Target, an XRE family transcriptional regulator from Eubacteriales (possibly a single domain): MRQYIRYYPRLRDMREDHDLTQTQIAEVLGTVQTQYSKYEQGIQEIPFHHVITLAKLYNISLDYLAGLIDEERPLYRDAHKKR

Starting binder, a nanobody of 126 residues: QVQLVESGGGSVQAGGSLRLSCAASGNISSIKVMGWFRQAPGKEREGVAALLIIIGKTYYADSVKGRFTVSLDNAKNTVYLQMNSLKPEDTALYYCAAALGIGGGGGLDESGYHYWGQGTQVTVSA

Modelled complex:
């Protein structure tokens, strides 16, 4: 098979929405900017453990990040309760 | 379990400065964001500043940009809010908060914060 889906546009969307550079995300993941850029462009598939790290960083469900649902859901429960 | 304790509030005349402190203790290894919020009497609580700890990225409300600076002392697990050029409109109860991730609004949306301090009063007289 010559092609399969490796492009996850929400990786870029979430990063830009939080005003973060690829260099900054690469630092969070323990990699270099050029490697992270390949993940965002879909040139190289992002390892699943990096997706988990980003879901935690953004407090966002894996379902949303992967494009399986359209509603932003927080990863952590009870985040909106301010008691 | 995380405990947050604010200090450094007080009264000051317009144009003055104050530095708020927030000491974090407990199970702090999971905390990724520290934020400052404020609530004036009769108003909704609003985000003031936030700090993404691992890379030092900061976020500010437009109303405080250029006047307030958030910073972190990793050795003391303490986040600071340096407030300069204070205005009467800055009068509020200031809260420190901690989050497990950035959440909405670049860390300025309170719904993303799991842990809250008791608040410290800042009063700015004309």

The site spans helices and loops of the target, and the nanobody meets it mainly with CDR2 and CDR3. In CDR2, L52, I54 and I55 rest on a helical surface that includes target Q24, V28 and L57, while K57 and Y59 make polar contacts with target D19 and H18. In CDR3, I102 lies against target H18 and L57, and L100 and H114 reach target Y76 near the C terminus. Numbering is sequential along each chain, not by an antibody scheme.

All structures and binding effects here are computed, and however credible they look, none has been measured. Each step makes substitutions in the nanobody and is compared with the parent, the best design up to that point.

## Step 1: L100F/I102F

L100F/I102F is predicted to weaken binding. Both CDR3 rings keep their predecessors' partners: F100 lies on target Y76, and F102 on target H18 and L57, with Y58 added. The binder's G103, however, loses its backbone hydrogen bond to target H18. The rings may be too bulky for the loop to sit as before. The parent is kept.

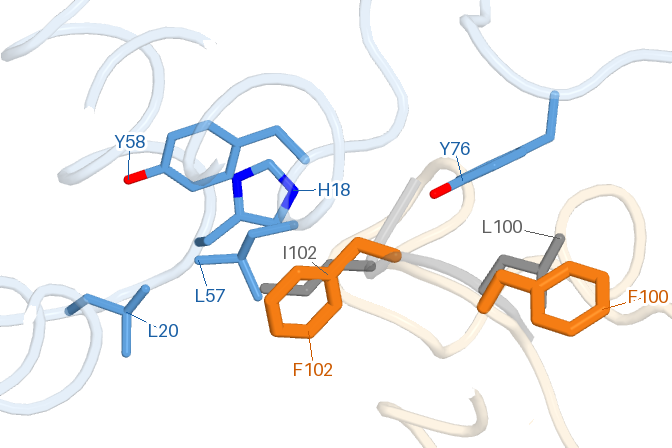
L100F and I102F near target H18, L57, Y58 and Y76, with old side chains in gray, new ones in orange and target residues in blue. Each close-up shows one of several predicted models, with close polar atoms joined by dashes; the text goes by what most predictions agree on, which may be fewer bonds.

## Step 2: Y59V/Y113I

With Y59V/Y113I, predicted binding is weaker. Valine cannot replace the hydrogen bond from Y59 to the backbone of target H18. Elsewhere in CDR2, L52 leaves target L57 and K57 loses its salt bridge to target D19. Position 113 only grazes target A79 in either form, so the tyrosine at 59 is the likelier loss. Neither substitution is retained.

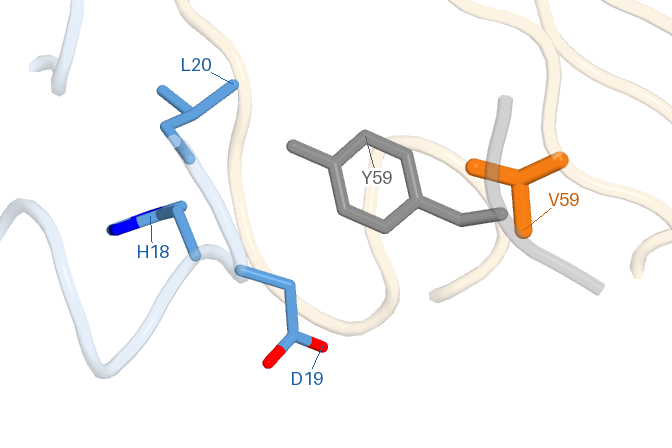
Y59V beside target H18, D19 and L20.

## Step 3: G101D/E110A

G101D/E110A is predicted to weaken binding greatly, and the parent stands. The nanobody adopts a different pose, in which neither new CDR3 residue has a steady contact. E110 has none to lose, but G101 lies close to target K56, L57, N59 and Y76, where there may be little room for a charged side chain.

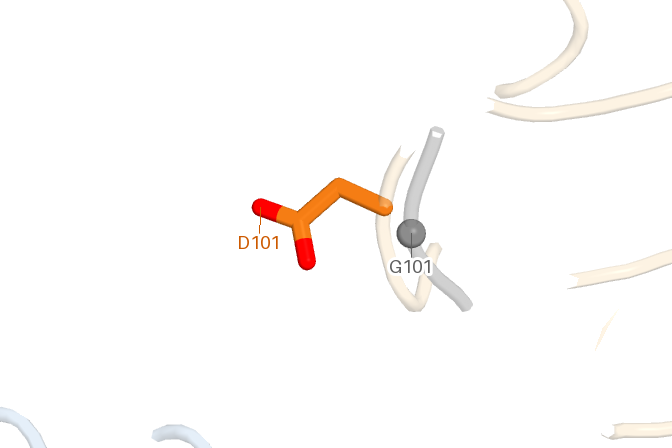
G101D, with the old binder laid onto the new pose and no target residue near enough to draw.

## Step 4: I55Y/H114W

Predicted binding is far weaker for I55Y/H114W, which is discarded. In the parent, I55 rests on target Q24, E27 and V28, and H114 on target Y76 and A79. Enlarging both may crowd the interface, but the variant's pose is too uncertain to support a structural explanation.

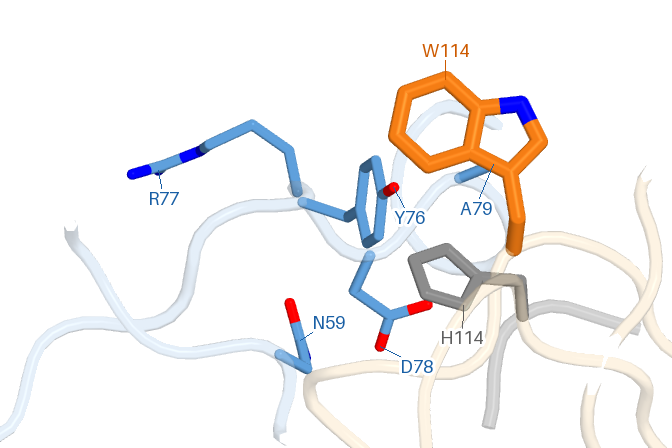
H114W with target N59, Y76, R77, D78 and A79.

## Step 5: I54G/G105R

I54G/G105R is predicted to strengthen binding and becomes the parent. Glycine gives up the contact of I54 with target V28, and R105 finds no steady partner. The visible gain is elsewhere, a hydrogen bond from the binder's H114 to the backbone of target R77. The loops may settle differently, but local contacts do not explain the result.

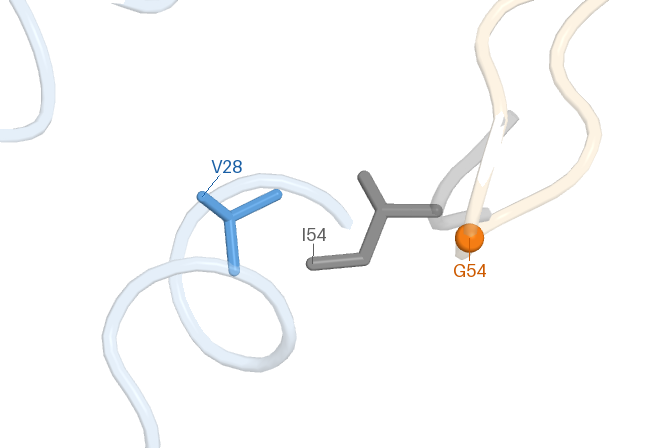
I54G next to target V28.

## Step 6: I55V/G103R

I55V/G103R leaves predicted binding essentially unchanged. The shorter V55 keeps target Q24 and E27 but no longer reaches V28. R103 trades glycine's backbone hydrogen bonds to target H18 and Y58 for contact with P74 and a salt bridge to D78. In CDR2, L52 gains target L20 while Y59 loses its packing against target H18. Gains and losses appear to cancel, and the parent remains.

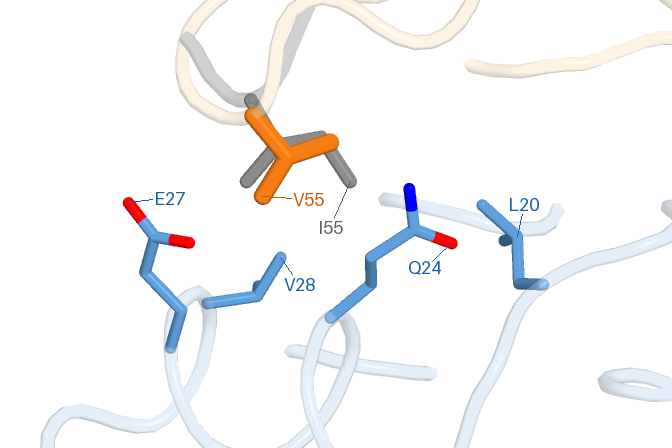
I55V among target L20, Q24, E27 and V28.

## Step 7: K32L/G54P/G103R

Predicted binding is about the same with K32L/G54P/G103R, so the parent is unchanged. L32 brings CDR1 onto target L57, P54 brushes target V28, and R103 again exchanges backbone bonds for target P74 and D78. Other contacts form, but I102 loses its packing on target L57 and I55 leaves target E27. The interface seems to be rearranged without net benefit.

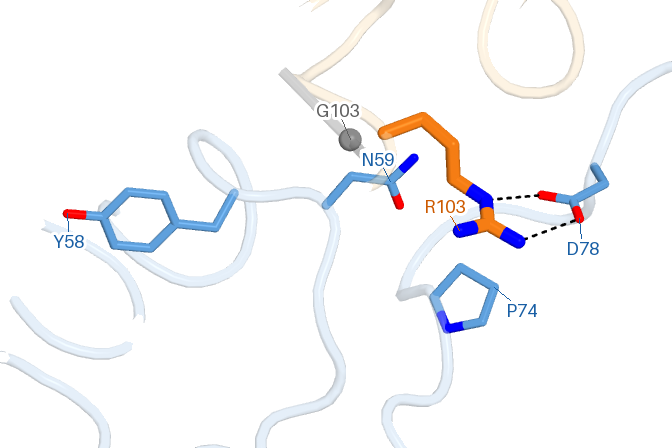
G103R with target Y58, N59, P74 and D78.

## Step 8: I55V/G106K

For I55V/G106K, predicted binding is stronger, and both substitutions are carried forward. V55 again lets go of target V28, and G103 loses its bond to target H18. Where G106 only skims target H18, K106 forms a salt bridge with D19. A flexible lysine suits this acidic loop residue and is a plausible source of the gain, although it is not tested alone.

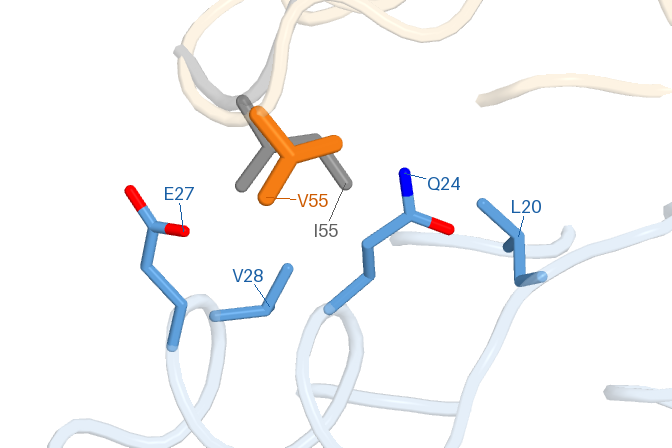
I55V facing target L20, Q24, E27 and V28.

## Step 9: L100D/S111R/Y113F

L100D/S111R/Y113F is predicted to weaken binding sharply and is set aside. L100 sits against the ring of target Y76, whereas the short, charged D100 makes only glancing contact. R111 comes near target D78 without forming a salt bridge, and F113 scarcely meets target A79. The lost hydrophobic contact is the most evident cost.

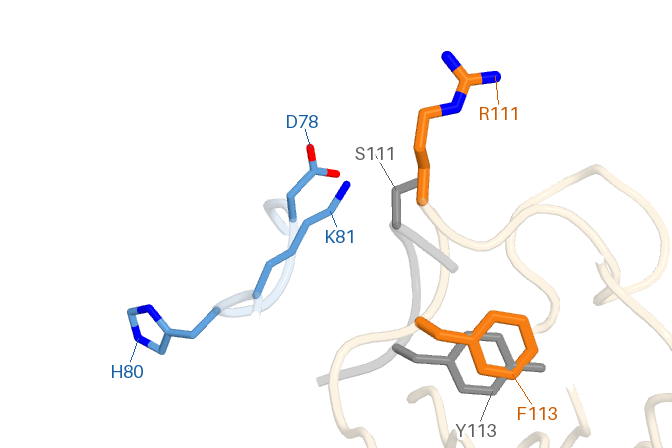
S111R and Y113F near target D78, H80 and K81.

## Step 10: L100M/S111R/H114V

The combination L100M/S111R/H114V is predicted to weaken binding. M100 preserves the contact with target Y76, and R111 remains marginal. Valine cannot make the hydrogen bond from H114 to the backbone of target R77, and it largely withdraws from A79. G103 regains its bond to target H18, apparently without making up the difference. The parent is retained.

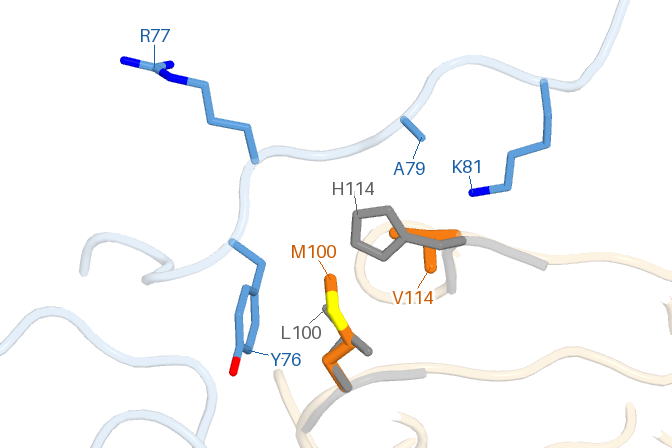
L100M and H114V with target Y76, R77, A79 and K81.

## Step 11: L100D/G101D

Predicted binding is much weaker with L100D/G101D, and the pair is dropped. D100 leaves target Y76, D101 meets the nonpolar target L57, and the pose shifts. L52 loses target L57, and H114 loses both target R77 and A79. Adjacent carboxylates are probably costly to strip of water on such a surface, in keeping with steps 3 and 9.

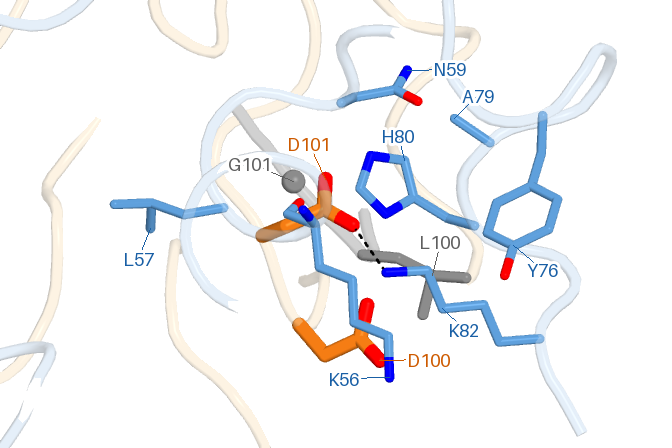
L100D and G101D near target K56, L57, N59 and Y76.

## Step 12: G54P/G103R/G112Y

G54P/G103R/G112Y is predicted to strengthen binding, giving a new parent. P54 now sits on target L57, and I102 moves its side-chain contact from target L57 to Y58. R103, in place of a glycine that only brushes the surface, lies along target Y58 and N59, hydrogen-bonds to the N59 backbone and forms a salt bridge with E72. These gains seem to outweigh the loss of V55's contact with target E27 and K57's bond to the target D19 backbone.

In steps 6 and 7 the same arginine pairs with target D78, with no net gain, so its value appears to depend on context. Y112, lightly touching target N59 and P74, may help position it.

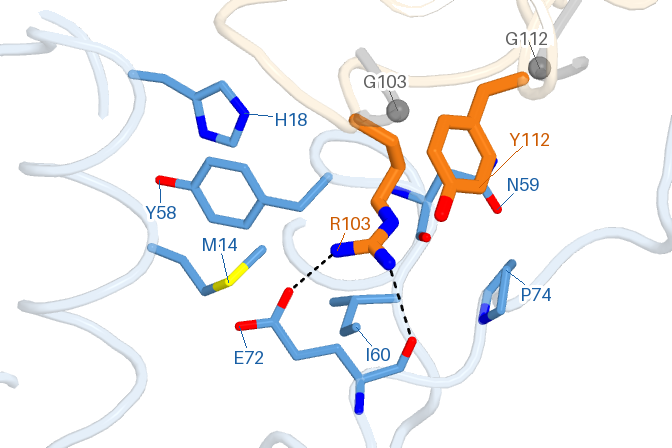
G103R and G112Y with target H18, Y58, N59, E72 and P74.

## Step 13: I102L/D109R

With I102L/D109R, predicted binding is far weaker. L102 keeps target H18 and the backbone bond to L57 but loses Y58. Its neighbor R103 loses target Y58, the bond to N59 and the salt bridge to E72. Isoleucine's branching may help shape this stretch of CDR3. Position 109 has no steady target contact, but its charge reversal could also disturb the loop. The parent stays.

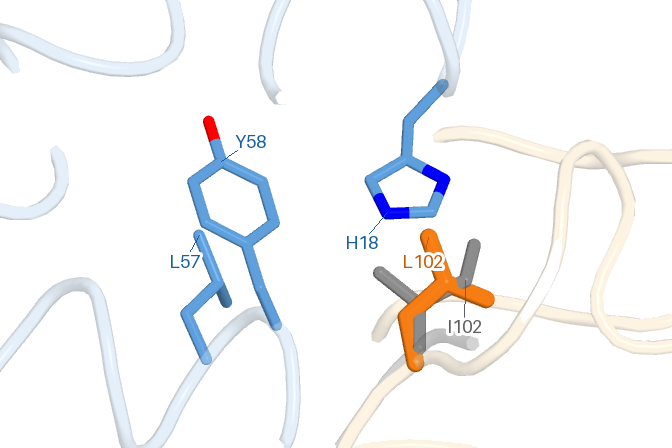
I102L against target H18, L57 and Y58.

## Step 14: Y59W/S111A

Y59W/S111A is predicted to weaken binding and is not adopted. Tryptophan still lies against target H18 but does not reproduce the tyrosine's hydrogen bond to its backbone. A111 gives up only faint contacts with target D78 and A79. As in step 2, the tyrosine hydroxyl seems to matter.

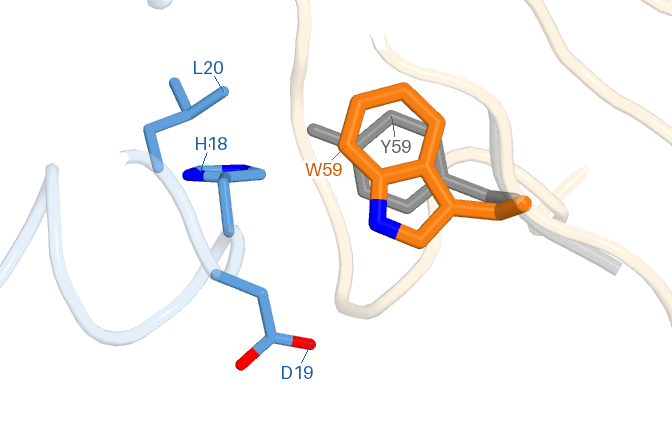
Y59W beside target H18, D19 and L20.

## Step 15: L100W/H114F

Predicted binding is weaker for L100W/H114F, leaving the parent in place. Both new rings meet target Y76, and F114 keeps A79. Phenylalanine, though, has no polar group to bond with the backbone of target R77, and R103 loses its bond to target N59. Extra aromatic surface apparently does not repay these losses.

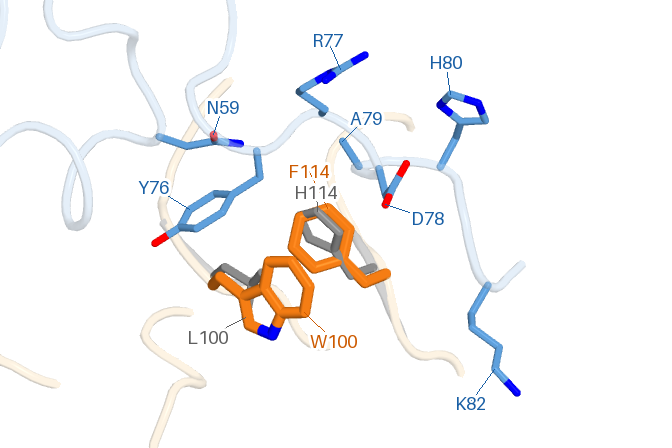
L100W and H114F near target Y76, R77 and A79.

## Step 16: L52F/I102P

L52F/I102P is predicted to weaken binding severely, and neither substitution is kept. F52 retains target L20 and L57, and P102 retains target H18 and Y58. Proline lacks an amide hydrogen and constrains the main chain, which probably explains why the backbone bond to target L57 disappears. R103 also stops packing against target Y58 and N59.

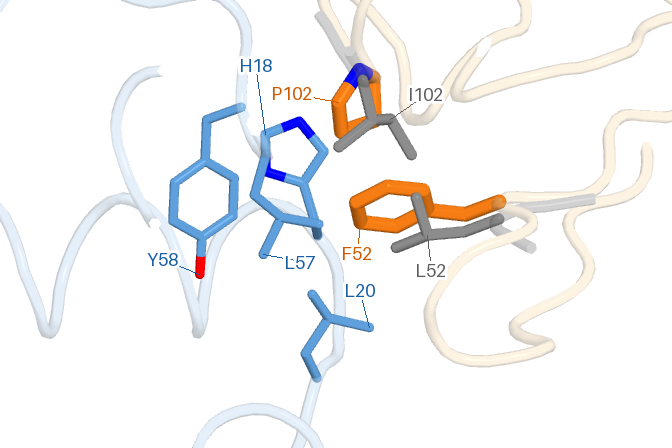
L52F and I102P with target H18, L20, L57 and Y58.

## Step 17: I102Y/H114W

Predicted binding is much weaker with I102Y/H114W. Y102 keeps isoleucine's contacts, extends onto target L20 and L57, and adds a backbone hydrogen bond to H18. Meanwhile L52 loses target L20 and K57 loses target D19, suggesting that the ring crowds CDR2. W114 lies on target Y76 and R77 but forfeits histidine's hydrogen bond and its contact with A79. The parent is kept.

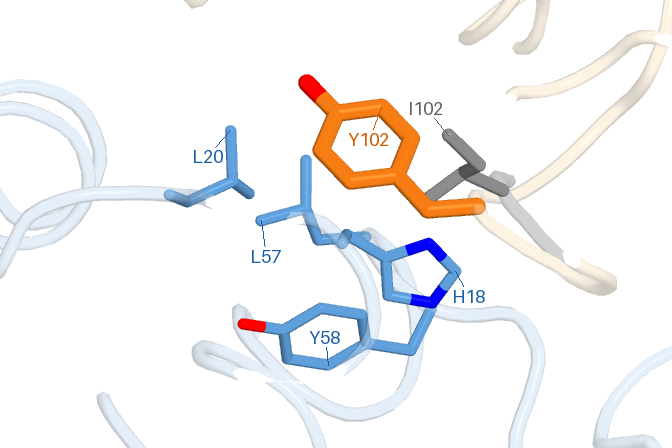
I102Y among target H18, L20, L57 and Y58.

## Step 18: Y59L/G104Y

Y59L/G104Y is predicted to weaken binding greatly and is not carried forward. L59 loses all steady contact with target H18, while Y104 settles on target H18 and D19. Nearby contacts reshuffle: some hydrogen bonds form, but L52 and K57 leave target L20, and I102 leaves target Y58. A tyrosine supplied from CDR3 does not appear to replace the one in CDR2.

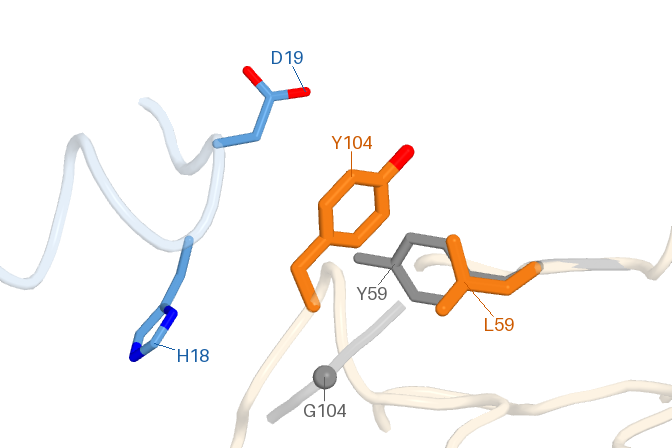
Y59L and G104Y near target H18 and D19, with the old binder laid onto the new pose.

## The resulting design

The best design is that of step 12, which differs from the start by I54P/I55V/G103R/G105R/G106K/G112Y. Its predicted binding is far stronger than the starting nanobody's, and its interface is modelled with confidence.

Final sequence: QVQLVESGGGSVQAGGSLRLSCAASGNISSIKVMGWFRQAPGKEREGVAALLIPVGKTYYADSVKGRFTVSLDNAKNTVYLQMNSLKPEDTALYYCAAALGIRGRKGLDESYYHYWGQGTQVTVSA

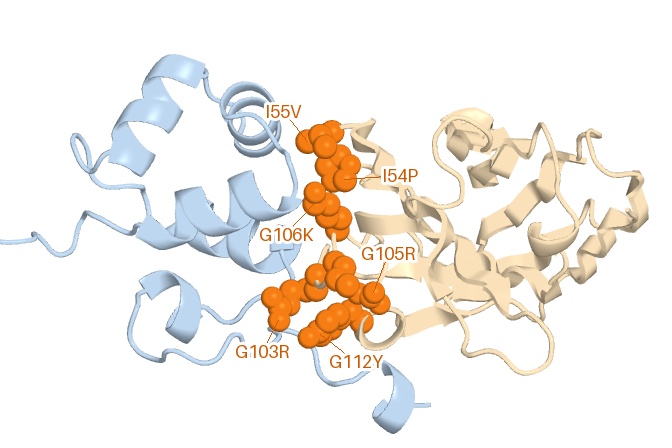
The final complex, with the target in pale blue, the binder in pale orange and side chains that differ from the start as orange spheres.

## What the target asks of a binder

Because every step combines substitutions, preferences at single positions are inferences. The predictions favor a core of moderately sized nonpolar side chains: L52 and P54 on target L57, L100 on target Y76, and I102 between target H18 and Y58, with its backbone bonded to L57. Valine is sufficient at 55, against target Q24.

Around this core they favor side chains that can hydrogen-bond to the target's backbone: Y59 to H18, R103 to N59 and H114 to R77. Positive charges fit where they reach an acidic partner, as K106 does with target D19 and R103 with target E72, while K57 lies along target D19 and L20.

The predictions disfavor aspartate at 100 or 101, aromatic enlargement at 100, 102 or 114, leucine or proline at 102, and any replacement of Y59 or H114 that gives up its hydrogen bond.